Q: The target is a gamma-glutamylcyclotransferase AIG2-like domain-containing protein from Burkholderiaceae.

Target sequence: MGSEYEFSYFAYGSNMSVRRLVARLPSARVVATGVVTGYKLAFDKVSKDGSGKCDCEHTGVAGDRVYGVIFVVAGGERAALDRFEGVGTGYEPLMVRVETAAGGLYALTYVATKKQTGLRPYHWYKQHVLVGAREANLPEDYVRAINAVVSLEDPDSARTEKELRIYTAA

Starting nanobody, numbered sequentially: EVQLVESGGGLVQAGGSLRLSCAASGSISNILLSRWYRQAPGKQRELVASISFLGITNYVDSVKGRFTISRDNAENTLYLQMNSLKPEDTAVYYCWDLPLGFISKSYWGQGTQVTVSS

Here is the predicted structure of the unmutated complex.
Amino acid sequence: MGSEYEFSYFAYGSNMSVRRLVARLPSARVVATGVVTGYKLAFDKVSKDGSGKCDCEHTGVAGDRVYGVIFVVAGGERAALDRFEGVGTGYEPLMVRVETAAGGLYALTYVATKKQTGLRPYHWYKQHVLVGAREANLPEDYVRAINAVVSLEDPDSARTEKELRIYTAA
Amino acid sequence: EVQLVESGGGLVQAGGSLRLSCAASGSISNILLSRWYRQAPGKQRELVASISFLGITNYVDSVKGRFTISRDNAENTLYLQMNSLKPEDTAVYYCWDLPLGFISKSYWGQGTQVTVSS
């Protein structure tokens, strides 16, 4: 057998939903949950659809933290991940140190480069984030804070149906 | 250089059990993720089970409830307990380890044959 490379990826937004991520990146597998300190979760990334998406915003404040899921992904799927994250059109890759129950490890994540205050996520996007956060058993107060974020009904009802279809029973 | 060696394969009747082992020939510490794969003749290699350094496991649906992956970190040995074996489980089984790291090179074993007769 030959060798192959895999990389660690920290998801803190809609990609925390394992079902959603594996549909896009079939090799993705959960290896840990963890936290990045000195960052806060925001929904201020500008999307082409007019809504806000998740951002891992650097604050440098010791009490600020972003929780998420670490996946391992096959090296051959890196280009697909960059495309899905919109590298060059609103996100950029960043290496972060993630603290886990067994110590820290470095992982690739994506941070917003196009931001605007006052944006709100669509309901279906917030649902992806909540599903992922609950699946990962992130702290209850953190999940509660995400649930409290005001969201908007997407005027494109077909997009809402398409996005949420993965959670309905067949 | 690390080498992985599988053992515990063989011929078993349907309904039987086997326990596969995968041992490292060199010093391995800080394994991020371990997997078992299998490949039946004429088919693509498929993931069977995985276990992370924190004990998070995943299984392909066809083996859930029948197979159990585990790891003895003190002995650097990966296991696959296979119960209620079926003829469709017949394959060469490969172990796979990924060392801790941001980007890591994975290592494969040579494989062990499991044959389940009806």
């Amino acid at each position: 057998m030959g060798s192959e490379y895999e990389f660690s990826y920290f998801a803190y937004g809609s990609n925390m939903s394992v079902r959603r991520l594996v549909a896009r990146l079939p090799s993705a597998r959960v290896v840990a949950t963890g936290v990045v300190t000195g960052y806060k979760l925001a929904f201020d990334k500008v999307s082409k659809d007019g809504s806000g998406k998740c951002d891992c915003e650097h604050t440098g404040v010791a009490g600020d933290r972003v929780y998420g899921v670490i996946f391992v992904v096959a090296g051959g799927e890196r280009a697909a991940l960059d495309r899905f994250e919109g590298v060059g059109t609103g996100y950029e890759p960043l290496m972060v140190r993630v603290e886990t129950a067994a110590g820290g490890l470095y992982a690739l994540t994506y941070v917003a480069t196009k931001k605007q205050t006052g944006l709100r996520p669509y309901h279906w996007y917030k649902q992806h984030v909540l599903v992922g956060a609950r699946e990962a058993n992130l702290p209850e107060d953190y999940v509660r804070a995400i649930n409290a974020v005001v969201s908007l009904e997407d005027p494109d009802s077909a997009r809402t149906e398409k996005e949420l279809r993965i959670y309905t029973a067949a | 250089e690390v080498q992985l060696v599988e053992s515990g394969g063989g011929l078993v009747q349907a309904g039987g059990s086997l326990r596969l082992s995968c041992a490292a020939s060199g010093s391995i510490s800080n394994i991020l993720l371990s997997r078992w794969y299998r490949q039946a003749p004429g088919k693509q290699r498929e993931l069977v089970a995985s276990i992370s350094f924190l004990g998070i496991t995943n299984y392909v649906d066809s083996v859930k409830g029948r197979f159990t992956i585990s790891r003895d970190n003190a002995e650097n040995t990966l296991y696959l307990q296979m119960n209620s074996l079926k003829p469709e489980d017949t394959a060469v089984y490969y172990c796979w380890d990924l060392p801790l790291g941001f980007i890591s090179k994975s290592y494969w074993g040579q494989g062990t044959q499991v044959t389940v007769s009806s």

A: All structures and effects of sequence changes described here are computed, not measured.

Q: The first mutant combines S52M and L54N in CDR2. S52 hydrogen-bonds to the target's V31 backbone, and L54 rests against its A32, A101 and A102. Claim: predicted binding stays about equal. True or false?

A: False; it is far worse, with no reliable pose. Methionine loses the hydroxyl and asparagine puts a polar group beside alanines, so either could be responsible.

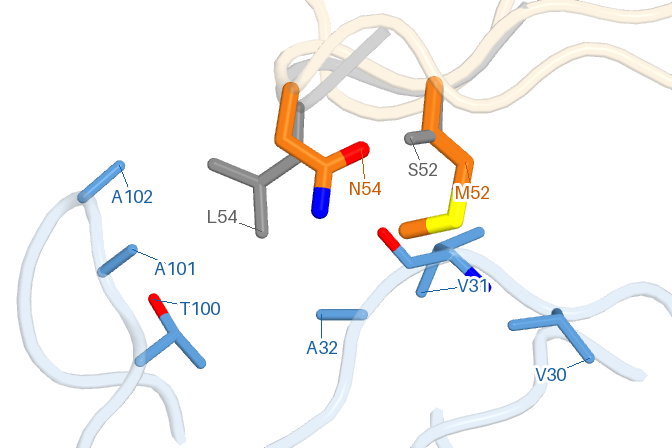
S52M and L54N overlaid on the earlier pose near target V31, A32 and A102, with old side chains gray, new ones orange and target residues blue. Dashes in these pictures mark polar contacts in a single prediction; the description keeps to bonds found in a majority of the models.

Q: CDR1's R35 forms a salt bridge with target E6. CDR3's F102 pairs backbones with target S8 and touches M95, Y106, A107 and L108. How would R35L with F102L change engagement?

A: Predicted engagement weakens sharply, leaving the pose uncertain. Losing the charge or reshaping the hydrophobic contact could explain it.

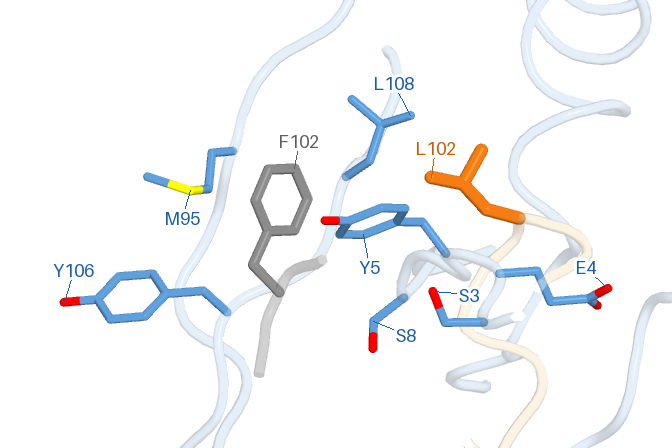
F102L overlaid on the earlier pose near target M95, Y106 and L108.

Q: Would the nanobody bind better or worse after F53V with F102M? F53 lies against the target's A32, A102 and L105.

A: Better, by prediction, and this becomes the template for later swaps. V53 touches only A102, while M102 keeps the old contacts except L108. Neither ring seems essential, but fewer contacts don't explain the gain, and neither swap can be credited alone.

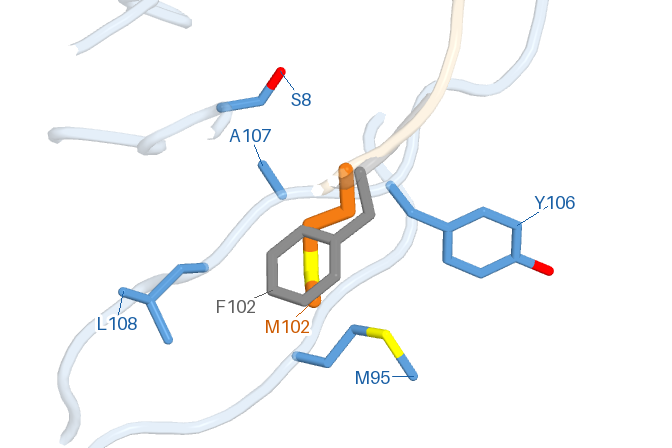
F102M beside target S8, M95, Y106, A107 and L108.

Q: CDR1's L32 sits against target V31 and V72. Claim: L32G matches the template in predicted binding. True or false?

A: False; it falls far below, without a dependable pose. Glycine probably uncovers those valines and loosens the loop.

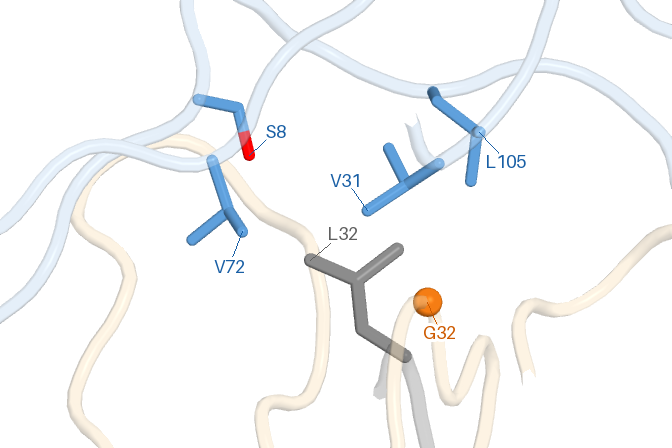
L32G near target V31 and V72.

Q: CDR3's L100 now only grazes target L105. How would L100V change engagement?

A: It strengthens predicted engagement, and the template takes it on. V100 settles against L105, perhaps because the shorter side chain fits more snugly.

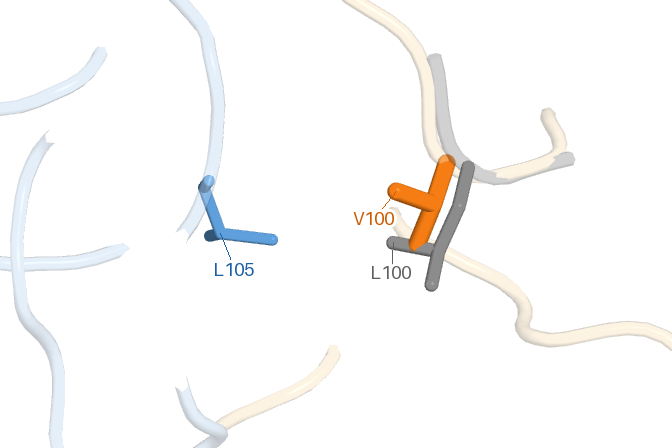
L100V beside target L105.

Q: V53 touches target A102, and I56 brushes V30, V31 and A32. Better or worse after V53S with I56V?

A: Much worse, the prediction says, and the pose shifts. S53 hydrogen-bonds to the target's V31 backbone, but S52 loses its bond there, L32 leaves target V72, and V56 has no steady partner. The new contacts apparently don't compensate.

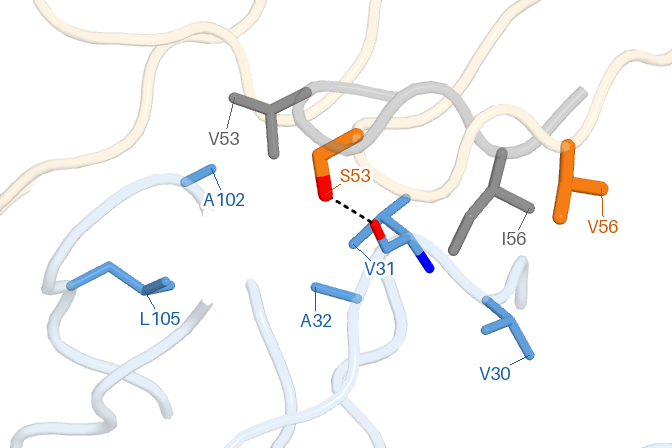
V53S and I56V near target V30, V31, A32 and A102.

Q: CDR3's L98 nestles against target E6 and V72. Claim: L98W leaves predicted binding about equal. True or false?

A: False; it is far worse, and no convincing pose emerges. Tryptophan is probably too bulky here.

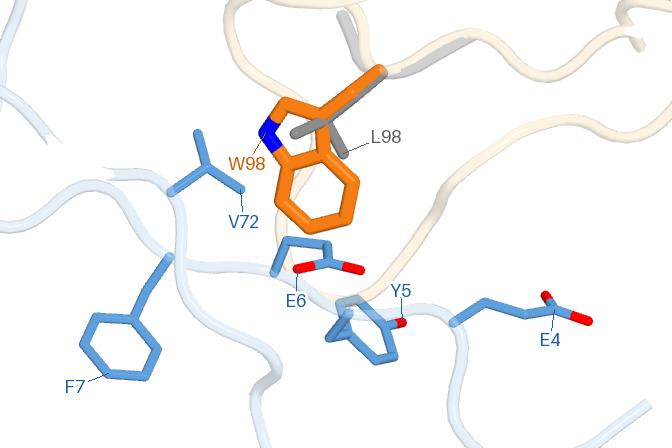
L98W overlaid on the earlier pose near target E6 and V72.

Q: How would S52N alone, at the hydrogen bond to target V31, change engagement?

A: Predicted engagement drops steeply, and the placement becomes uncertain. Asparagine can donate a hydrogen bond too, but it likely needs more room than serine.

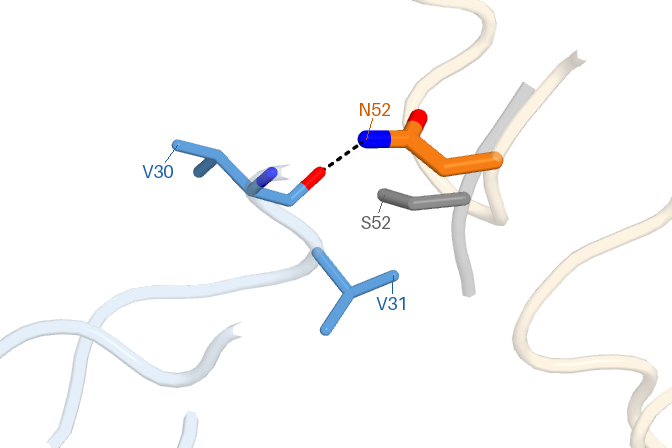
S52N near target V30 and V31.

Q: Better or worse with L98Y, replacing the leucine against target E6 and V72?

A: Far worse is the prediction, with no trustworthy pose. Like tryptophan, tyrosine may crowd a space that suits leucine.

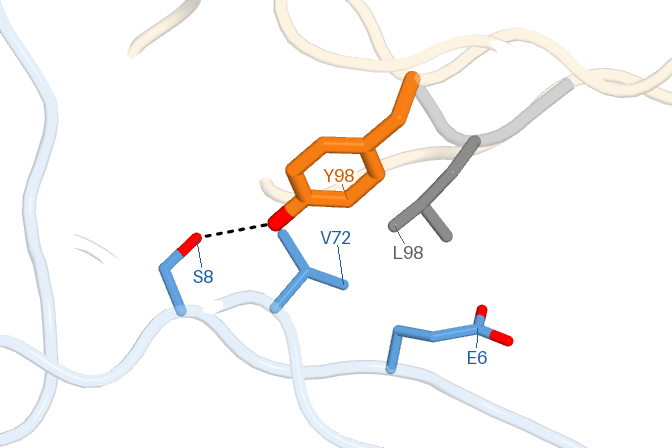
L98Y near target E6, S8 and V72.

Q: Next is S52T, beside target V31, with S106D. CDR3's S106 hydrogen-bonds to the target's E4 backbone. Claim: predicted binding stays about equal. True or false?

A: False; it is much poorer, with the pose unresolved. Threonine keeps the hydroxyl but adds a methyl that may not fit, while aspartate could repel the target's E4 and E6. Their effects can't be separated.

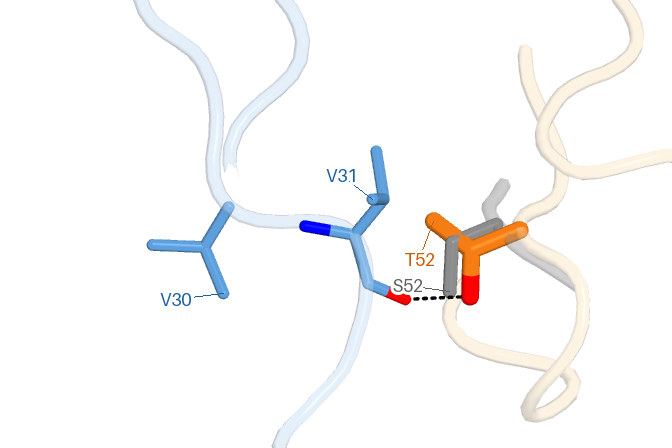
S52T near target V30 and V31.

Q: How would L98P with I103V change engagement? L98 touches target E6 and V72, and I103 leans on target Y5.

A: It greatly weakens predicted engagement, and no clear pose remains. Proline may distort CDR3, and valine may cover Y5 less well.

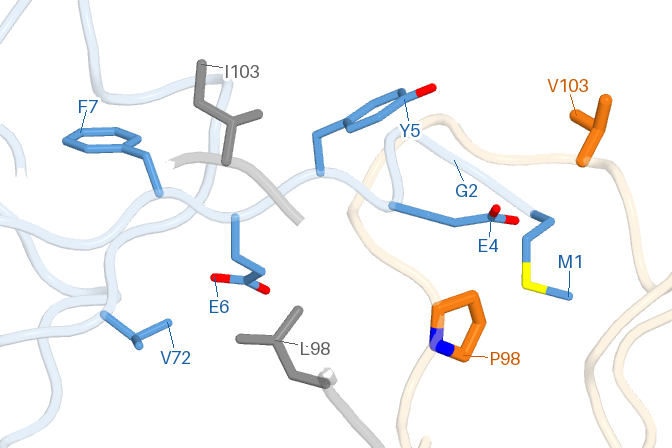
L98P and I103V overlaid on the earlier pose near target Y5, E6 and V72.

Q: Better or worse after I103H alone, at that contact with target Y5?

A: Much worse, as modelled. H103 touches target F7 instead, suggesting that the polar ring cannot replace isoleucine's fit against Y5.

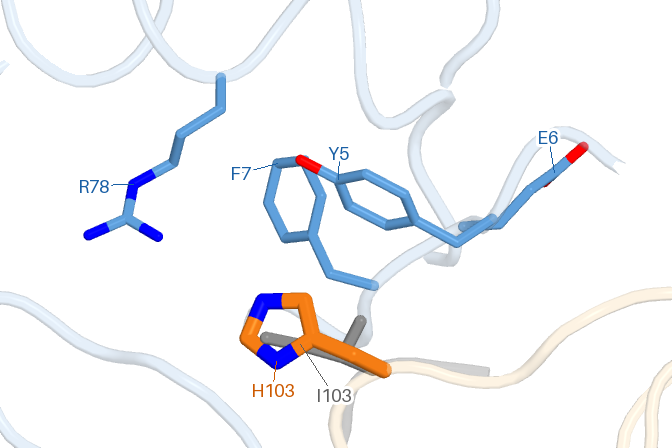
I103H near target Y5 and F7.

Q: CDR1's L33 now touches only target V31. Claim: L33D and the template have similar predicted binding. True or false?

A: False; the mutant is predicted to bind better and becomes the template. D33 still touches V31 and gains no salt bridge, so the contacts don't explain the improvement.

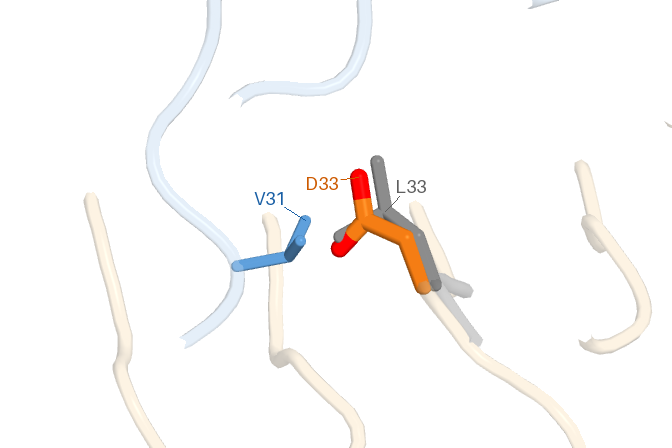
L33D beside target V31.

Q: CDR3's S104 pairs backbones with target E6. How would S104F change engagement?

A: Predicted engagement weakens greatly. F104 keeps the pairing and adds contact with target E6, F7 and S8, but the nanobody's G101 and M102 lose their hydrogen bonds to S8. The ring probably pries CDR3 away from the target strand.

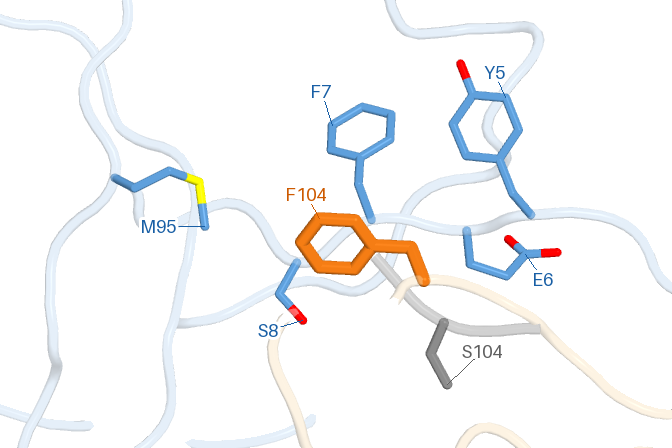
S104F beside target E6, F7 and S8.

Q: CDR3's W96 lies against target E6. Better or worse after W96K?

A: Far worse, by prediction. K96 and R35 both gain salt bridges to E6, but R35 also comes close to the target's positive R29. That repulsion, or losing tryptophan's broad surface, may outweigh the new bridges.

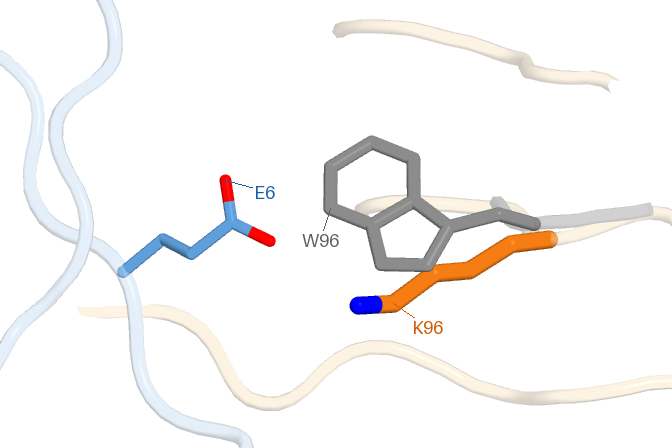
W96K beside target E6.

Q: S104 and S106 pair with the target's backbone at E6 and E4. Claim: S104L with S106Y leaves predicted binding about equal. True or false?

A: False; it is far worse, so the template stays. Both larger side chains add contact along the target strand, and R35 bridges to E6. Yet Y106 loses the backbone pairing with E4, and G101 and M102 lose their bonds to S8. The echo of S104F suggests bulk at 104 is a problem, though Y106 may contribute.

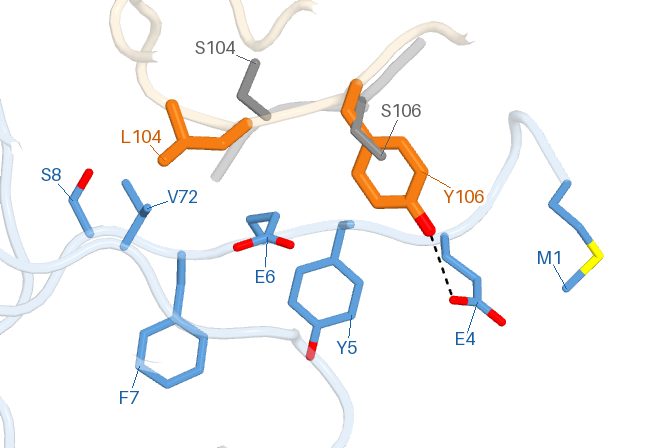
S104L and S106Y along target E4 to S8.

Q: Which design comes out best?

A: The one carrying L33D, F53V, L100V and F102M, with a confidently modelled interface and far better predicted binding than the start.

Final sequence: EVQLVESGGGLVQAGGSLRLSCAASGSISNILDSRWYRQAPGKQRELVASISVLGITNYVDSVKGRFTISRDNAENTLYLQMNSLKPEDTAVYYCWDLPVGMISKSYWGQGTQVTVSS

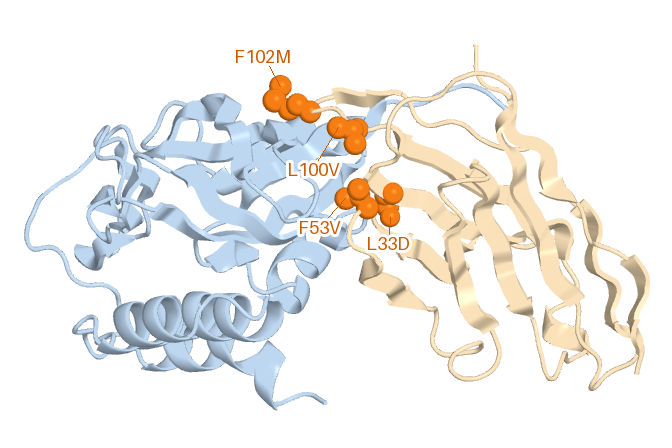
The final complex, with the target pale blue, the nanobody pale orange and changed side chains as orange spheres.

Q: What does this target want from a binder?

A: The predictions favor a CDR3 that pairs backbones with the target's S8, E6 and E4 through M102, S104 and S106, with a small side chain at 104. They favor well-fitted hydrophobic groups: L32 against target V31 and V72, W96 against E6, L98 against E6 and V72, V100 against L105, and I103 against Y5. Serine suits position 52, bonding to the target's V31 backbone, and aspartate is preferred to leucine at 33. V53 and M102 are supported as a pair.

They disfavor glycine at 32, larger residues at 52 or 104, aromatics at 98, histidine at 103 and lysine at 96. Extra contacts or salt bridges are not expected to help when they cost backbone pairing or existing packing.